# Swaps in a minibinder against a YdhG-like protein

The target is a YdhG-like domain-containing protein from Geodermatophilaceae.

Target sequence: MDVDEWFAAAGDRAGELRRVDALVQAAAPGIDRQLVPVGSGQMLGYGMMPYRPRSAKETTTWPLLALAAQKRHLSLYVCAVVDGEYLAESRAAALGKVSCGKSCIRFTSLDRVDTVALDQLVRDAVASTADGRNAYSG

Starting binder: QFVRIVPPDFELLIEILEGLLEDNELEVLVKVGGKSRTYRLDSDNVRRILKRYEGEDPEVYFRKIPN

Backbone model:
Amino acid sequence: MDVDEWFAAAGDRAGELRRVDALVQAAAPGIDRQLVPVGSGQMLGYGMMPYRPRSAKETTTWPLLALAAQKRHLSLYVCAVVDGEYLAESRAAALGKVSCGKSCIRFTSLDRVDTVALDQLVRDAVASTADGRNAYSG
Amino acid sequence: QFVRIVPPDFELLIEILEGLLEDNELEVLVKVGGKSRTYRLDSDNVRRILKRYEGEDPEVYFRKIPN
């Protein structure tokens, strides 16, 4: 399955997934994206970064950003811890009508999201990782 | 059958599983120190059950429950 097929397989959710994807690519021009397996399904991963789990002897990769279509909402994971804070959680108050955990932003539509704040969050996640300030990377 | 994911930290693992379990159940296998245990988890119990293993560096696997 490729990325276009992944969008198409989302049915009614494809339009919103494509809108989120467009926002991410606008905020992070040229960011790599690829499908990341999760069980029998996949997420759309952006900005694959190296890391070494404590229990593993080998370096592996994980996406800086990941987009998933869940049953009742979309999830955008922002995989960044900067200056001791989960970056997504630190911005949650500005993101609009979303449910935000530490790394996971959940929303039913971009119409409910403050897209200026989300754009800035994506830009900051990319910049922090490039600057070596993302604790998840490395 | 069972699939493993290895995100950068334990909280991210829990949040990913919470998303997968929204209005659903999965069989989740947890391995620590050569011992393993399988749970039937949903979005209401996944955080509580997995939090028991915080700091123990568990291997976590999951699969769809057969019906």

Every structure and every effect on binding described here is computed by a predictive model rather than measured.

## L12->Q

Binder L12, in the first helix, rests against target W62 and C79. Is a candidate with glutamine here expected to keep, gain or lose binding?

Result: A large gain is predicted. Q12 hydrogen-bonds to target W62 and S103 while packing against Y77, C79 and S103, so it probably satisfies polar groups that leucine cannot. This candidate becomes the baseline, the design on which further swaps are made and judged.

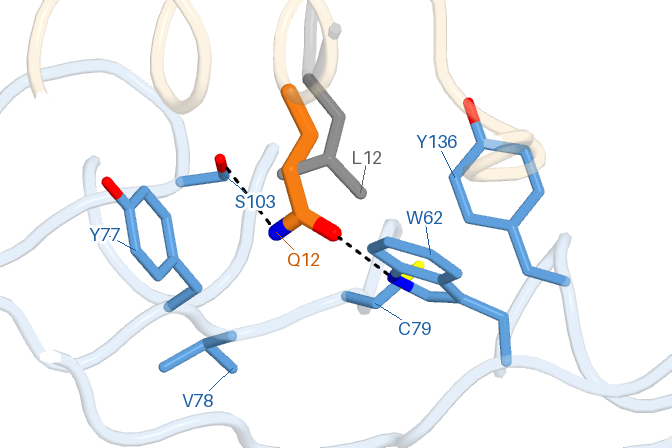
L12->Q, with the old side chain gray, the new one orange, and target residues including W62, C79 and S103 blue. These views use one predicted model apiece and draw its polar contacts as dashes; the description keeps to bonds found in a majority of the models.

## P7->I

Binder P7, in the loop before that helix, lies against target W62. Is isoleucine expected to increase affinity?

Result: No, a large decrease is expected. I7 still touches W62, but nearby binder residues lose target V38, G39 and C79. Proline's rigid ring may be what holds this loop in shape.

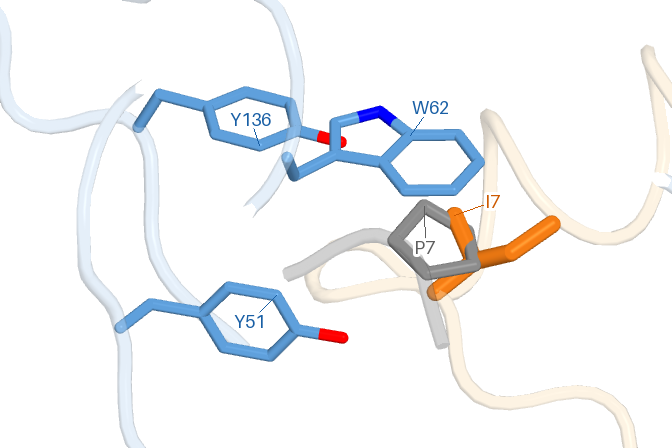
P7->I beside target Y51, W62 and Y136.

## E15->L

From the helix, binder E15 hydrogen-bonds to the target backbone at K102, S103 and C104, and to the S103 side chain. Should we consider leucine a downgrade?

Result: Yes, a severe predicted downgrade. The model cannot place the binder reliably, probably because leucine's side chain offers none of those hydrogen bonds.

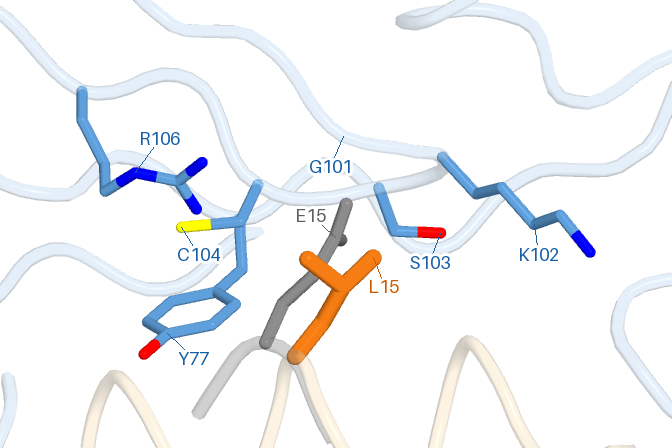
E15->L with target K102, S103 and C104.

## E22->D

Further along the helix, binder E22 hydrogen-bonds to target H73 and the backbone of K71. Does the shorter aspartate improve recognition?

Result: No, modelled recognition worsens greatly. D22 packs against target Q70 and K71 and bonds to the backbone of K71 and R72, but loses H73. With the charge unchanged, reach seems to matter.

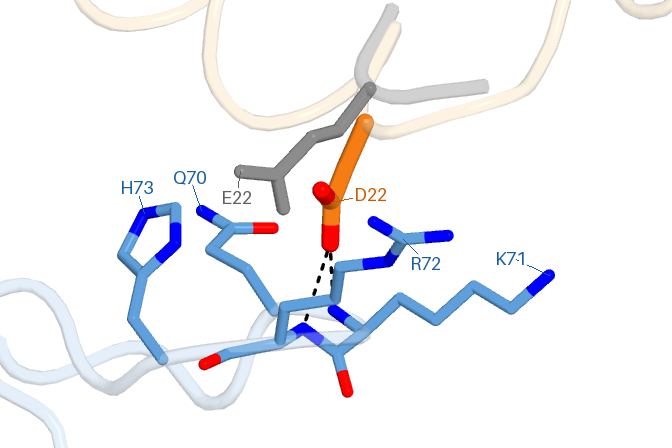
E22->D among target Q70, K71, R72 and H73.

## P7->Y

Return to binder P7 and its contact with target W62. Is a candidate with an aromatic tyrosine here predicted to improve on the baseline?

Result: No, it is a long step backward, with no dependable predicted arrangement of the complex. Added bulk and the loss of proline's backbone constraint could both contribute.

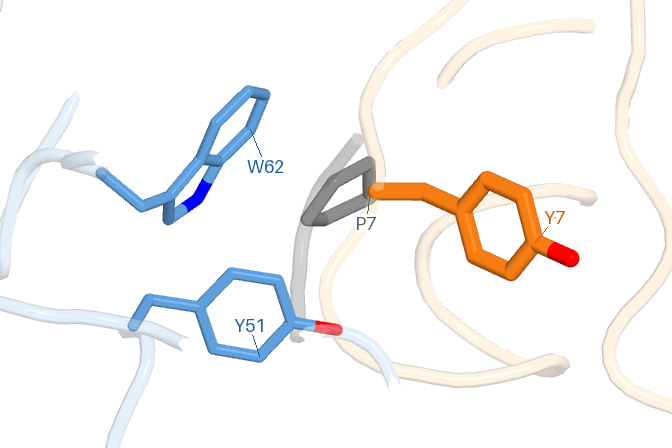
P7->Y near target Y51 and W62.

## P7->K

Now lysine replaces binder P7 beside target W62. True or false: this swap is predicted to cost some binding.

Result: True, much of the predicted binding is lost. K7 gives up the packing on W62, and its backbone bonds to target Y51 in place of binder V6. Branched, aromatic and charged replacements all fare badly, suggesting that the loop depends on proline's geometry.

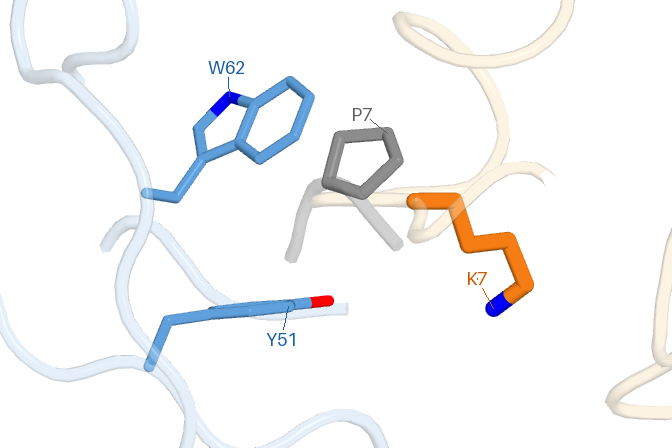
P7->K alongside target Y51 and W62.

## F62->Q

Binder F62, on the third strand, covers target V38 and G39. Would you expect glutamine to keep, gain or lose binding?

Result: It is predicted to lose binding. Q62 retains G39 but loses V38, whose nonpolar side chain likely suits a phenyl ring better than an amide.

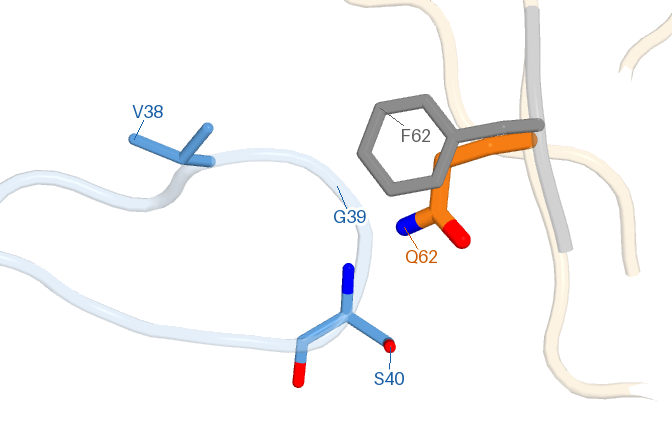
F62->Q with target V38, G39 and S40.

## L20->P

Binder L20 also touches target V38, from the helix. Is proline expected to raise affinity?

Result: No, a steep drop is expected, and the model finds no convincing placement. Proline lacks the backbone NH used in helical hydrogen bonding, so it probably distorts the helix.

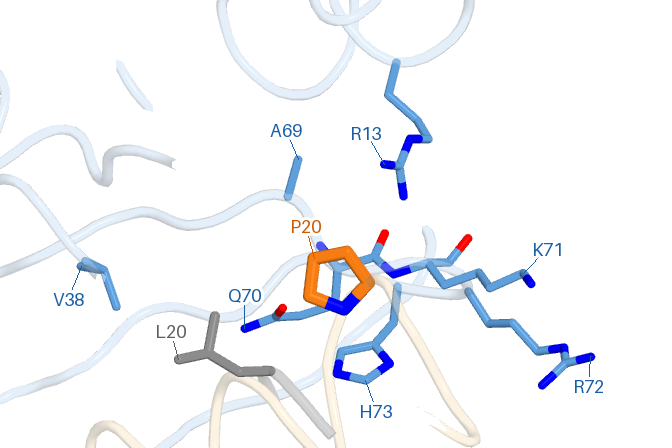
L20->P laid onto the earlier design's pose, near target V38, A69 and Q70.

## E15->R

Arginine now replaces binder E15, which bonds to the target backbone from K102 to C104. Should this candidate count as a downgrade?

Result: Yes, a large one in the prediction. The binder shifts, and R15 bonds to target Y86 and touches K102, but sits near the like-charged target R54. Together with leucine, this suggests that the backbone site needs a hydrogen-bond acceptor such as glutamate's carboxylate.

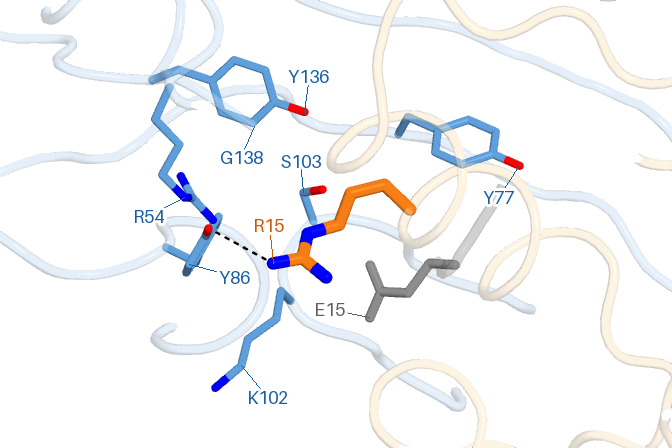
E15->R with target R54, Y86 and K102.

## G19->I

Binder G19, in the helix, only grazes target Q70 and Y77. Does isoleucine confer better recognition?

Result: No, predicted recognition is far worse, and the binder's position becomes uncertain. The helix may pass too close to the target here to accommodate a large side chain.

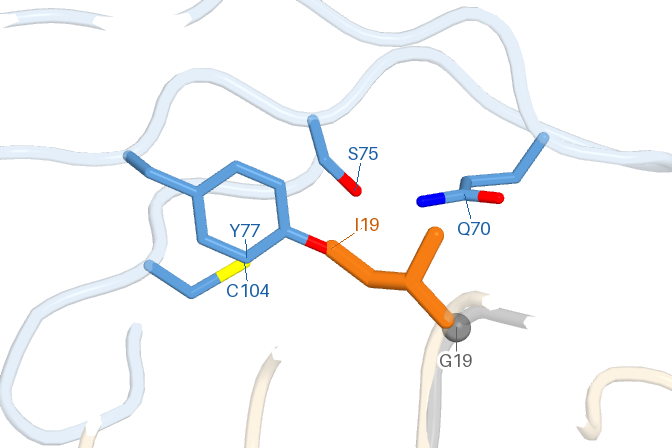
G19->I laid onto the earlier design's pose, beside target Q70, S75 and Y77.

## P8->W

In the loop, binder P8 nestles among target Y51, W62, C79 and Y136. Is tryptophan predicted to be an improvement?

Result: No, a predicted step backward. W8 adds target A80, V81 and Y86 but loses Y51, while binder Q12 loses target C79. The larger ring may gain its contacts at the expense of the surrounding fit.

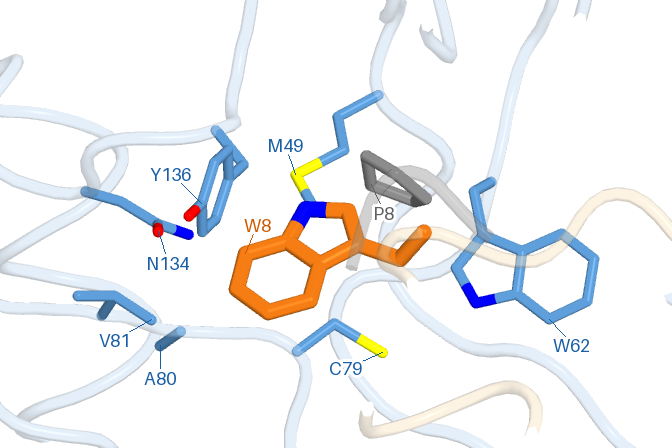
P8->W among target W62, C79, A80, V81 and Y136.

## E18->M

In the baseline's helix, E18 makes only marginal contact with target R106. True or false: methionine is expected to cost binding.

Result: True, the predicted loss is large, with no trustworthy model of the complex. So faint a contact hardly explains this. Charge attraction may contribute, since E18 forms a salt bridge with R106 in the starting design.

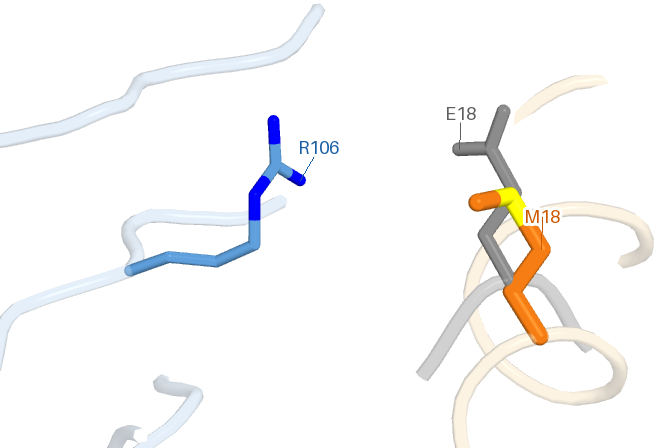
E18->M beside target R106.

## Q12->M

Binder Q12 hydrogen-bonds to target W62 and S103 and lies against Y77 and C79. Is the similarly sized methionine likely to keep, gain or lose binding?

Result: A heavy loss is predicted. M12 still packs against Y77 and C79, but the hydrogen bonds vanish. As with the original leucine, nonpolar packing seems a poor substitute for them.

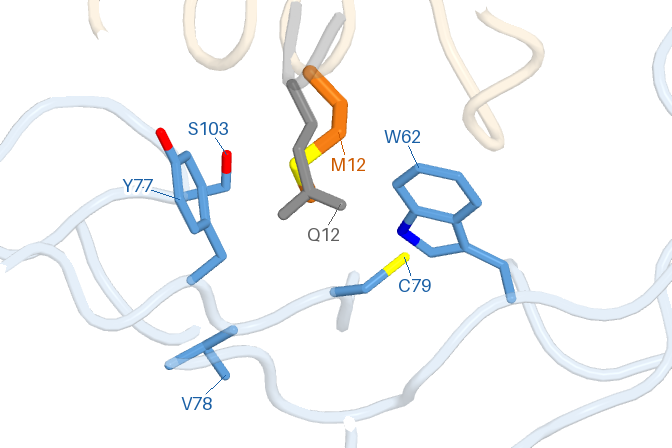
Q12->M with target W62, Y77, C79 and S103.

## D9->N

Binder D9, in the loop, packs against and hydrogen-bonds to target Y86 and Y136. Is neutral asparagine expected to increase affinity?

Result: Yes, an increase is expected, and this candidate becomes the baseline. N9 keeps Y86 but releases Y136. Elsewhere, binder P8 reaches target S137, the backbone of binder E15 bonds to target R106, and binder E22 packs against target H73. A neutral amide may be cheaper to shield from water, though the contacts do not settle the cause.

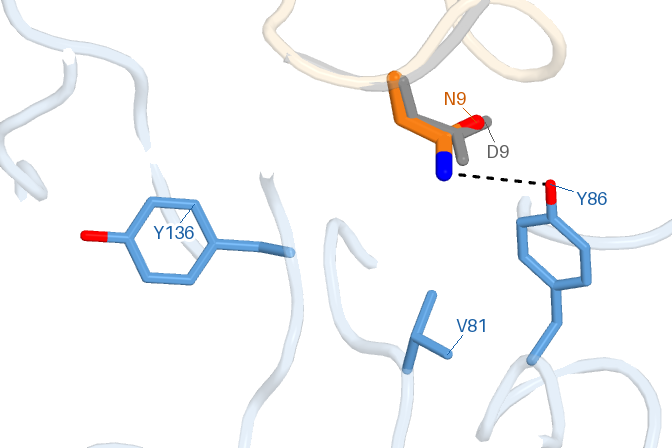
D9->N near target V81, Y86 and Y136.

## G19->Q

In this baseline, binder G19 lightly brushes target Q70, Y77 and R106. Should we regard glutamine as a downgrade?

Result: Yes, a major predicted downgrade. Q19 bonds to target H73 and S75 and packs against C104 and R106, but binder Q12 loses its bond to target S103, and both it and binder P8 lose target C79. Like isoleucine, glutamine probably prevents the helix from seating closely.

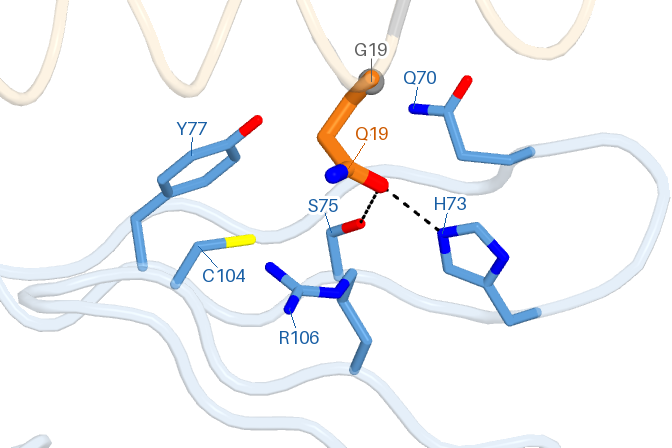
G19->Q among target H73, S75, C104 and R106.

## V3->K

Binder V3, in the loop near the N-terminus, touches target G39. Does lysine improve recognition?

Result: Yes, predicted recognition improves, and the swap is kept. K3 still touches G39, binder V6 gains target P53, and binder L20 loses target V38. These changes do not clearly explain the gain.

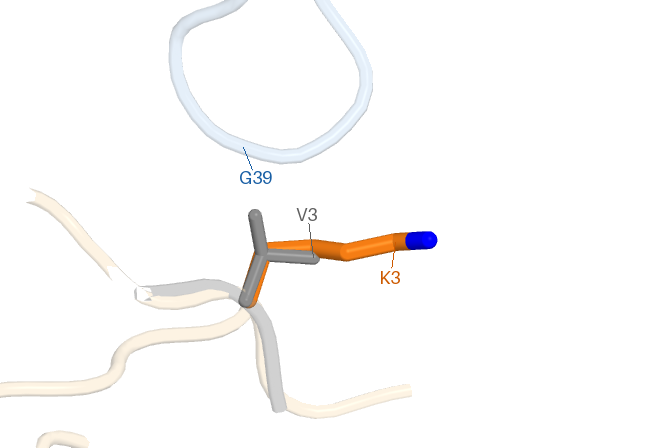
V3->K beside target G39.

## What this target wants from a binder

The best design combines L12->Q, D9->N and V3->K. It is predicted to bind far better than the start, and its interface is modelled with confidence.

Final binder: QFKRIVPPNFEQLIEILEGLLEDNELEVLVKVGGKSRTYRLDSDNVRRILKRYEGEDPEVYFRKIPN

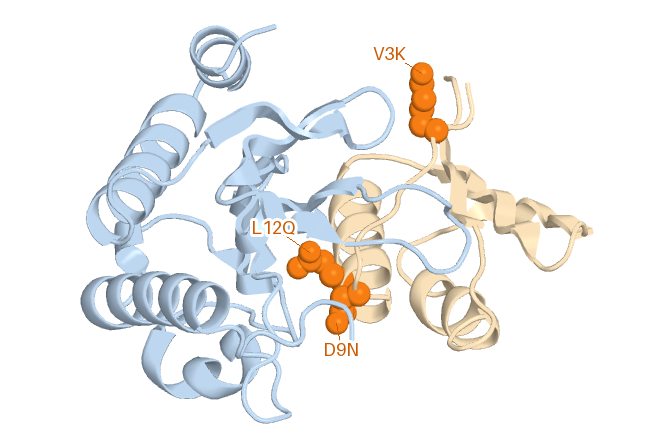
The whole final complex, with the target pale blue, the binder pale orange, and side chains that differ from the start as orange spheres.

Along the binder's helix, the predictions favor well-placed polar groups: glutamine at 12 for target W62 and S103, glutamate at 15 for the target backbone from K102 to C104, and glutamate at 22, long enough to reach target H73. They also favor keeping binder E18 and G19, despite their sparse contacts.

In the binder's loop, they favor prolines at 7 and 8 against target W62, asparagine over aspartate at 9 beside target Y86, and lysine over valine at 3. On the strand, they prefer phenylalanine to glutamine at 62, covering target V38 and G39.

The predictions argue against nonpolar replacements at binder positions 12, 15 and 18, a reversed charge at 15, a shorter acid at 22, proline at 20, and extra bulk at 8 or 19, even when that bulk brings new contacts.